Side-chain swaps in a minibinder for a SAM domain-containing protein

The target was a SAM domain-containing protein from Chlamydomonadales.

Target sequence: MNVDRAQPHEKLIAALDEYGADLTLFEVADVDTLWRGGYRSVRGLQTATRQGLTAAGLPPGIVDHILALQAVQLF

Starting binder sequence: SERRRRLYRRILILYKRLRRAVRQLQAGNRAGRPPPSAEQRRALREAARYLRRLQDRFHALNPEYEEERRAAEELYRELDEALSA

In silico complex, binder last:
């Protein structure tokens, strides 16, 4: 396990938790996909689009989940 | 017990946020504002499913918290009505 990769994933995992996400839905690969796609902060998640998340390679269920949390925060 | 507290806190936060969204939808409907987009409606229904999933998880372990479950069920009804208006 690469120590440098573990540090960025820990920050993103904390951001997902702060965002209100159900962490039990996320595989390690999903977190890595978010990171590589540039989705590395709460702000990045709040401004994400379906097209962008899908193009990054996230499964549809993960995309739906992120956008659901985005929607309740915008109202 | 720590896991239980985190789950309960998550439920409360999500409930409050969804309730705020429903109240704003209801107010907008009364004011004649444009309805939310199809994408926003899909996202809000998915948020309600997430809340229900969290509550099912919590109530399986803590059946004494029925009042909060009942309040959320009423909120789901209100959301459906607001999105159908």
């Amino acid at each position: 396990m690469n120590v440098d990769r573990a540090q960025p994933h820990e920050k993103l995992i904390a951001a997902l938790d702060e965002y209100g996400a159900d962490l039990t839905l996320f595989e390690v690969a999903d977190v890595d996909t978010l990171w590589r796609g540039g989705y590395r902060s709460v702000r990045g998640l709040q401004t994400a689009t379906r097209q962008g998340l899908t193009a990054a390679g996230l499964p549809p269920g993960i995309v739906d989940h992120i956008l659901a949390l985005q929607a309740v925060q915008l109202f | 017990s720590e896991r239980r507290r985190r789950l309960y806190r998550r439920i409360l936060i999500l409930y409050k946020r969804l309730r705020r969204a429903v109240r704003q939808l209801q107010a907008g409907n009364r004011a004649g504002r444009p309805p939310p987009s199809a994408e926003q409606r899909r996202a809000l229904r998915e948020a309600a499913r997430y809340l229900r999933r969290l509550q099912d998880r919590f109530h399986a372990l803590n059946p004494e918290y029925e009042e909060e479950r009942r309040a959320a069920e009423e909120l789901y009804r209100e959301l459906d009505e607001a999105l159908s208006a």

Every structure and binding effect described here was computed, and none was measured.

1. The first variant, R17Y/R20M/Q24I, changed the binder's first helix, where R17 lay against target V72 and Q73, R20 and Q24 touched target F75, and R20 also hydrogen-bonded to its backbone. Predicted binding was far weaker than at the start. The binder could not be placed reliably, and no single swap could be blamed.

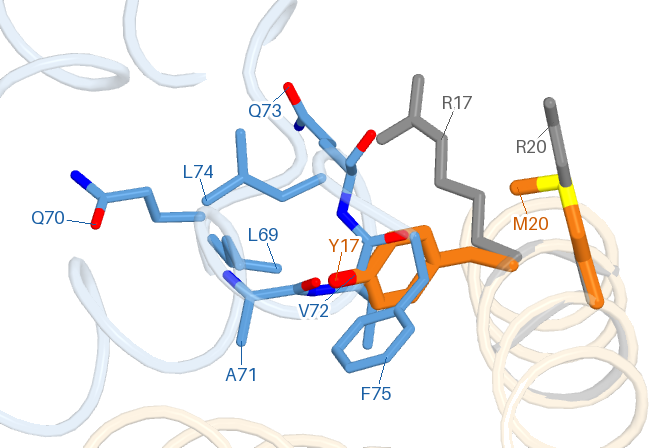
R17Y and R20M overlaid on the earlier pose near target V72, Q73 and F75, with old side chains gray, new ones orange and target residues blue. Throughout, dashed lines are the polar contacts of just the one model drawn; some don't hold up in repeat predictions, and the text doesn't count them.

2. I13T replaced a first-helix isoleucine that had no stable contact with the target. Predicted binding improved, and this variant became the current lead. The threonine made no lasting contact either, so the interface did not explain the gain.

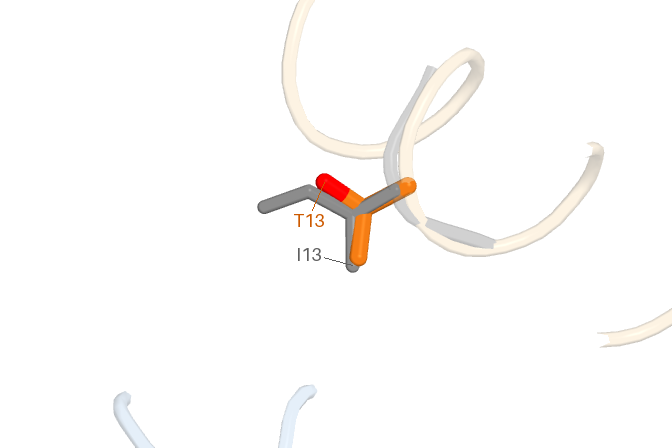
I13T, with no target residue near enough to draw.

3. A21N/R42Y/R57W spanned two helices. A21 touched target F75, while on the second helix R42 met target R50 and salt-bridged to D64, and R57 bonded to target D22 and T24. Predicted affinity fell sharply. No dependable pose emerged, leaving the three effects unresolved.

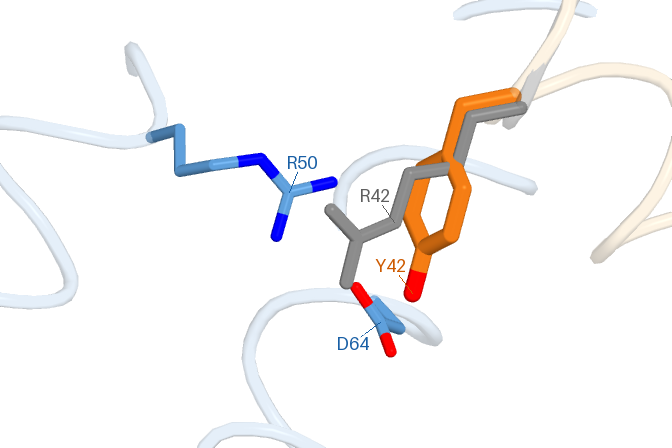
R42Y overlaid on the earlier pose, beside target R50 and D64.

4. A43L enlarged a second-helix alanine that only grazed target L67, A68 and A71. Predicted binding was stronger, and the swap joined I13T in the current lead. Leucine settled against all three residues, and binder L44 reached target V72, although binder E46 drew away from target D64. The larger nonpolar side chain probably filled space that alanine had left open.

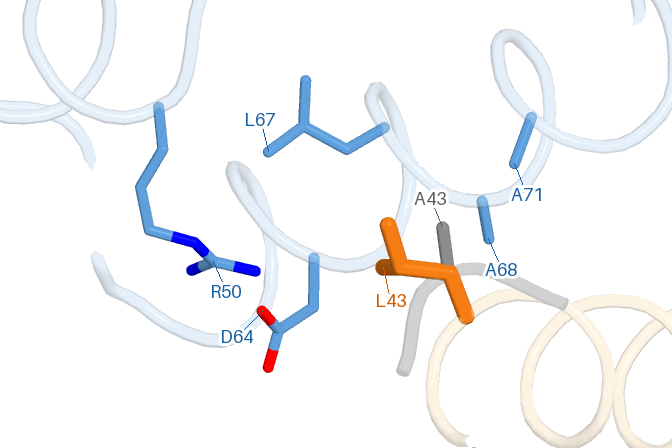
A43L among target R50, D64, L67, A68 and A71.

5. Next came A21P/E46M/Y50W. A21 touched target F75, E46 touched target A68, and Y50 rested on target D22, H65 and L69 while hydrogen-bonding to the backbone of the G20 to D22 loop. Predicted binding was reduced. P21 added target V72 and M46 added target D64, but W50 lay on target D64, H65 and A68 without the loop bonds. Losing the tyrosine hydroxyl may have mattered, as may putting proline in a helix.

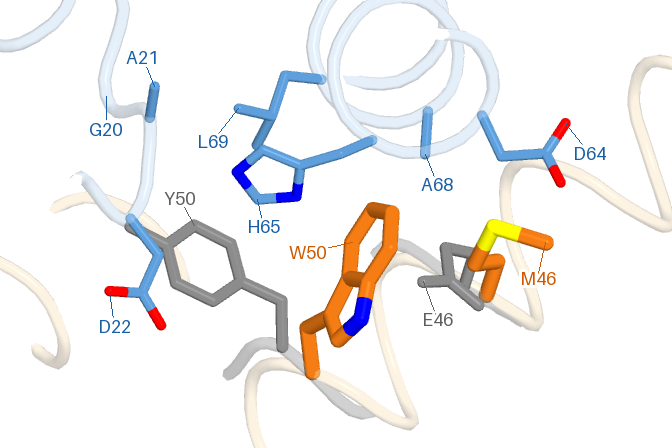
Y50W and E46M with target G20 to D22, D64, H65, A68 and L69.

6. L14E/R42D/R57K altered a leucine that brushed target L69 and V72, plus the arginines paired with target D64 and D22, respectively. Predicted affinity dropped steeply, and the model found no reliable arrangement. A charge at binder position 14, beside a nonpolar surface, was one plausible cause, though it was not tested alone.

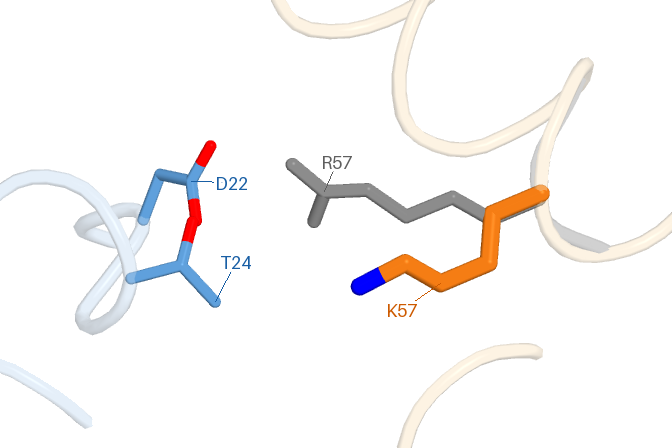
R57K overlaid on the earlier pose, near target D22 and T24.

7. E39Y replaced the second-helix glutamate that formed a salt bridge with target R50. The result was much weaker predicted binding. The binder no longer had a convincing position on the target, suggesting that the charge pair helped anchor it and that a neutral ring could not substitute.

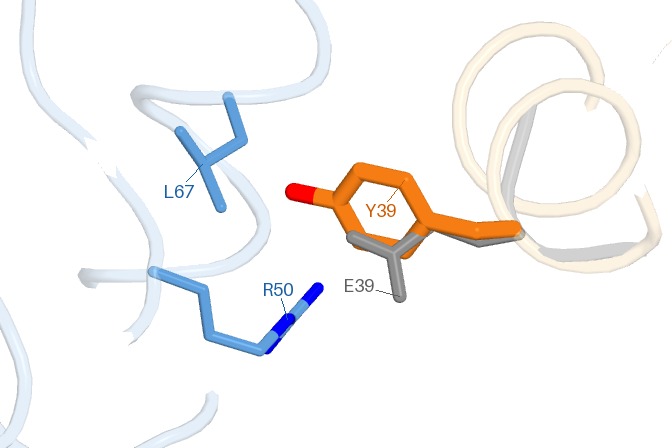
E39Y overlaid on the earlier pose, with target R50 and L67.

8. L43F put an aromatic ring where leucine nestled against target L67, A68 and A71. Predicted binding was greatly reduced. Phenylalanine kept those neighbors and added target D64, but binder L44 lost target V72 and binder A47 lost target A68. Despite some new contacts elsewhere, the ring was probably too bulky to let the helices sit snugly together.

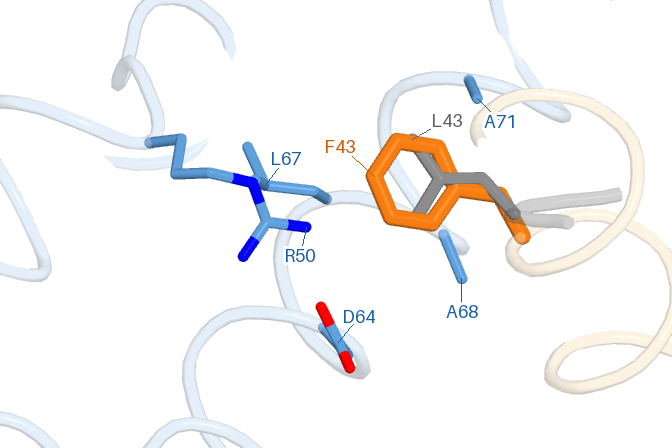
L43F beside target R50, D64, L67, A68 and A71.

9. In R6K/R17I/R57Q, the outgoing arginines respectively skimmed target D17, touched target V72, and bonded to target D22 and T24. Predicted affinity fell a long way. K6 formed a salt bridge with target D17, I17 lay against target V72 and Q73, and Q57 made no stable contact. These mixed changes did not clearly account for so large a loss.

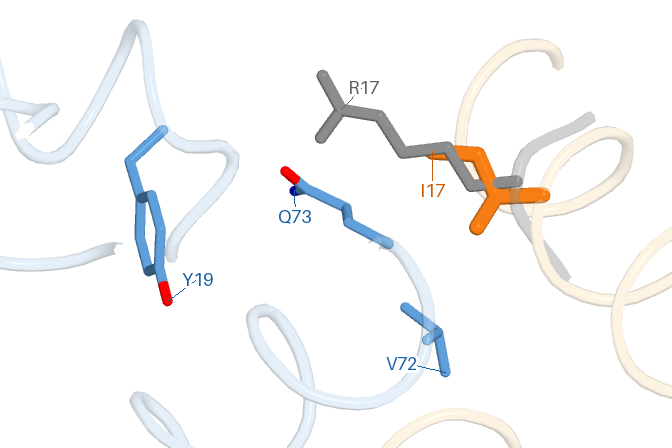
R17I with target Y19, V72 and Q73.

10. R10M/L25Y/E46L changed an arginine that salt-bridged to target D17, touched G20 and hydrogen-bonded to the backbone of D17 and A21. Binder L25 and E46 touched target F75 and A68, respectively. Predicted binding was far weaker. M10 only grazed the target loop, Y25 lost contact, L46 shifted to target D64, and binder R53 lost its bridge to target D22. Methionine's lack of charge and hydrogen-bond donors likely contributed.

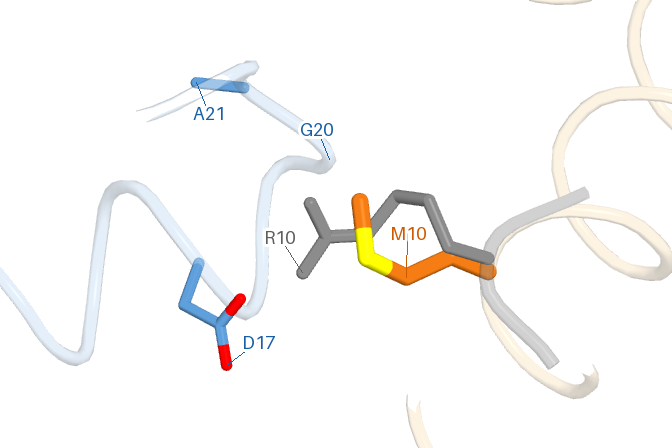
R10M near target D17, G20 and A21.

11. L18Y swapped a first-helix leucine that just reached target V72. Predicted affinity fell. Tyrosine made fuller contact with that valine, but binder R17 lost its own, so the ring may simply have displaced a neighbor.

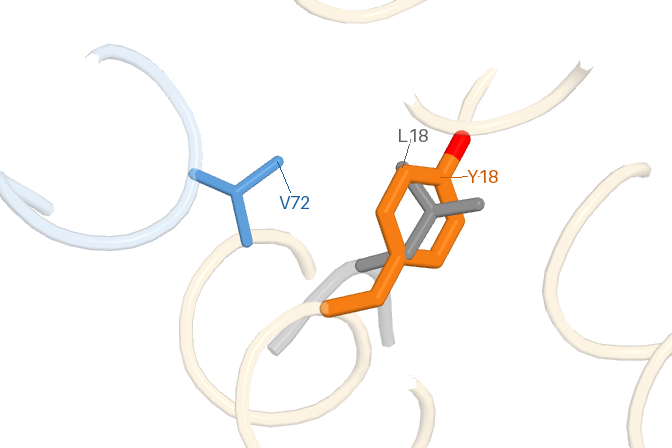
L18Y beside target V72.

12. A47E changed a small second-helix residue that sat against target A68. Predicted binding was sharply reduced, with no trustworthy pose. A long, charged side chain probably had neither room nor a partner on this nonpolar stretch of target helix.

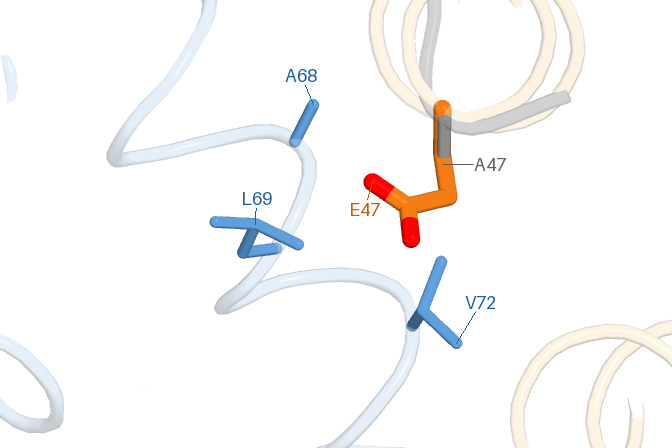
A47E with target A68, L69 and V72.

13. R10L changed only the arginine that held target D17 and the adjoining loop at G20 and A21. Predicted affinity fell heavily, and the complex could not be modelled with confidence. Leucine's side chain offers neither a salt bridge nor a hydrogen bond, which pointed to a need for a positive donor here.

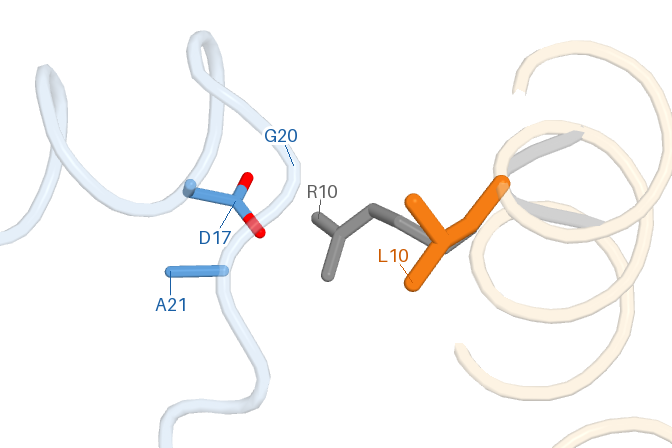
R10L overlaid on the earlier pose, near target D17, G20 and A21.

14. L25I exchanged a leucine touching target F75 for its isomer. Predicted binding was essentially unchanged, and the current lead kept leucine. Isoleucine touched the same ring, suggesting that this nonpolar contact tolerated different branching.

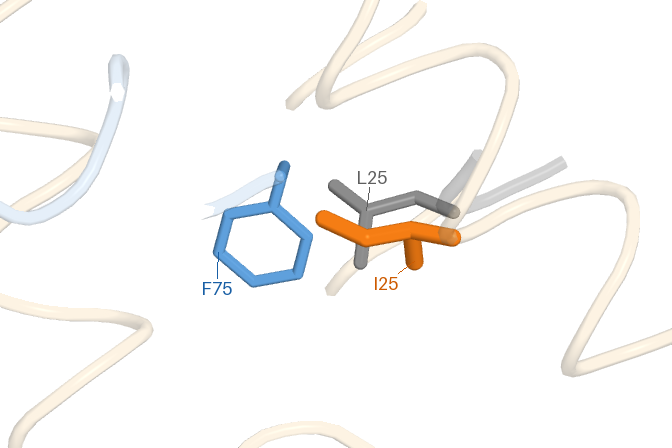
L25I next to target F75.

15. R4E/Q24R/F58I combined two positions lacking stable target contacts, 4 and 58, with a glutamine that rested on target F75. Predicted affinity rose, and all three swaps entered the current lead. R24 kept that contact and added a hydrogen bond to the backbone of target F75, while E4 and I58 stayed off the interface and binder A47 lost target A68. Arginine's longer reach may have helped, but its share of the gain was not isolated.

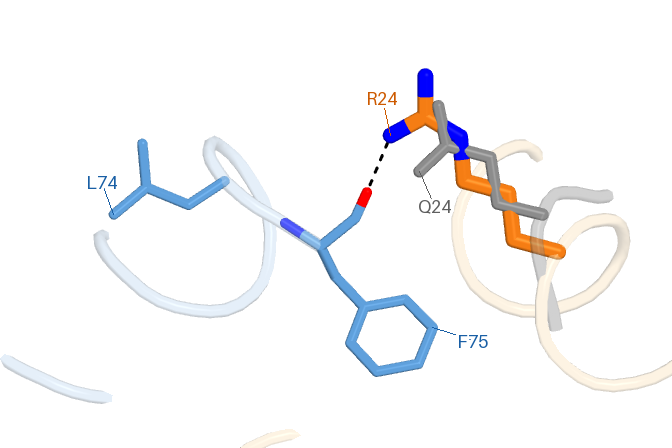
Q24R with target L74 and F75.

16. R42E reversed the charge of an arginine that, in the current lead, sat near the likewise positive target R50. Predicted binding stayed about the same, and the swap was not kept. Glutamate found no steady partner, so the apparent repulsion had probably cost little.

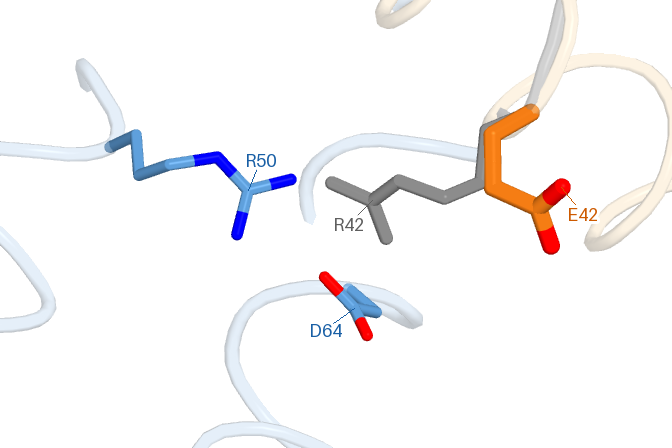
R42E near target R50 and D64.

17. E39L/L43Y/Y50E changed the second helix at its salt bridge to target R50, its leucine against target L67, A68 and A71, and its tyrosine on the target's G20 to D22 loop. Much weaker predicted binding followed, without a credible pose. Any of the swaps could have contributed, since they removed a charge pair, enlarged position 43 and put an acid near target D22.

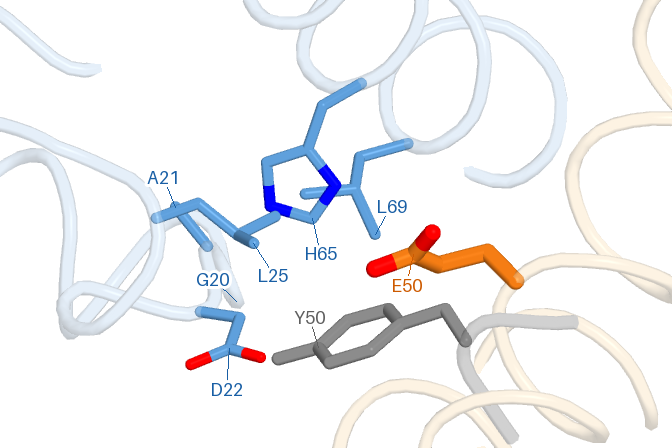
Y50E among target G20, A21, D22, L25, H65 and L69.

18. R10K/R17M/R57N replaced the arginines that respectively engaged target D17 and its adjoining loop, target V72 and Q73, and target D22 and T24. Predicted binding was about level, so the current lead stood. K10 preserved the salt bridge and the backbone bond to target A21, and M17 kept the same neighbors as before. N57 lost contact, while binder P36 and Q40 reached target F75. Lysine apparently supplied the essential chemistry at position 10, and the bonds from position 57 seemed dispensable in this setting.

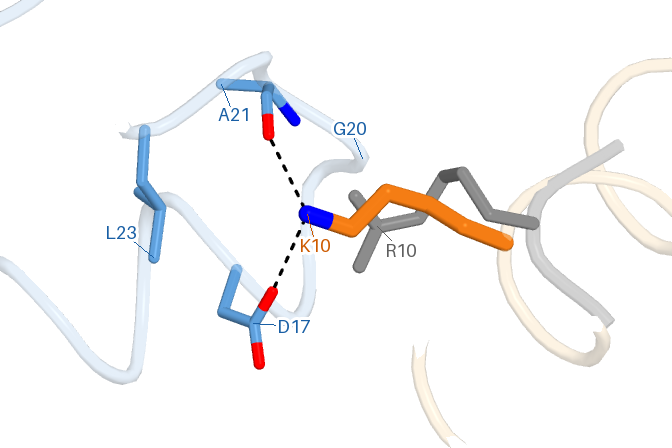
R10K with target D17, G20, A21 and L23.

19. R17A/L43A/Y50E shortened the side chains lying on target V72 and Q73 and on target L67, A68 and A71, and replaced the loop-binding tyrosine. Predicted affinity fell far below that of the current lead. No reliable pose was found, though lost packing and an acid facing target D22 were both plausible causes.

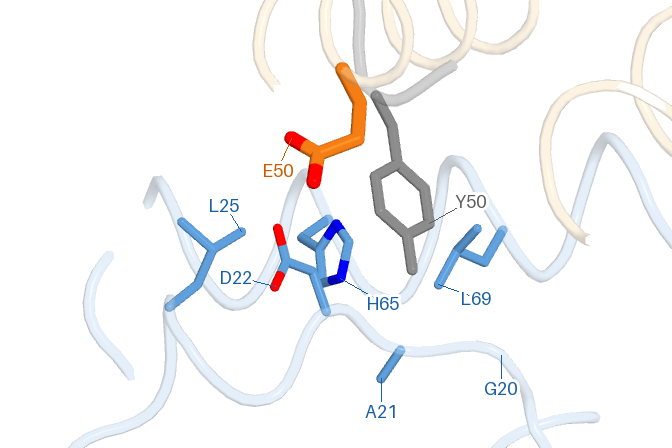
Y50E beside the target's G20 to D22 loop, L25, H65 and L69.

The best design overall came from variant 15 and carried R4E/I13T/Q24R/A43L/F58I. Its predicted binding was far stronger than the starting design's, and its interface was modelled with confidence.

Final binder sequence: SERERRLYRRILTLYKRLRRAVRRLQAGNRAGRPPPSAEQRRLLREAARYLRRLQDRIHALNPEYEEERRAAEELYRELDEALSA

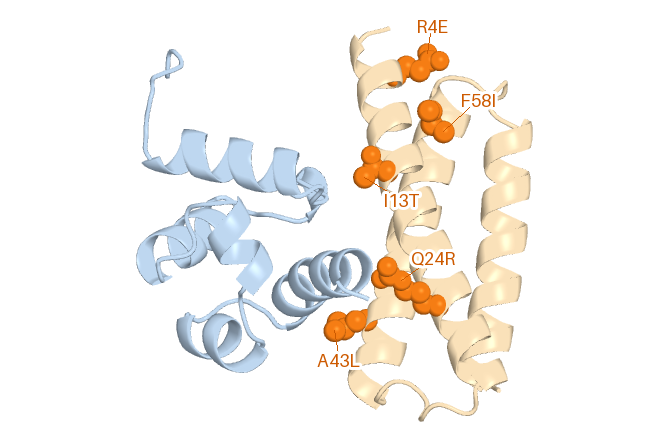
The final complex, with the target pale blue, the binder pale orange and side chains that differ from the start as orange spheres.

The predictions favored a binder that fitted closely along the target's nonpolar helix face, from L67 to V72, and held polar anchors around it. At binder position 43, leucine did better than either alanine or phenylalanine, and position 47 preferred alanine to glutamate. Target F75 was met by binder A21, R24, L25 and L44, with isoleucine an acceptable alternative at 25. Threonine at 13 also helped, for reasons the contacts did not reveal.

The best-supported polar anchors were a positive side chain at binder position 10, facing target D17 and the nearby backbone, and glutamate at 39, facing target R50. Tyrosine at 50 also appeared favored for bonding to the target loop, although it was only ever changed alongside other residues. Positions 17, 42 and 57 each tolerated a replacement in at least one variant. The predictions argued against stripping the charge from positions 10 or 39, placing an acid against the nonpolar face, or adding aromatic bulk at 18 or 43.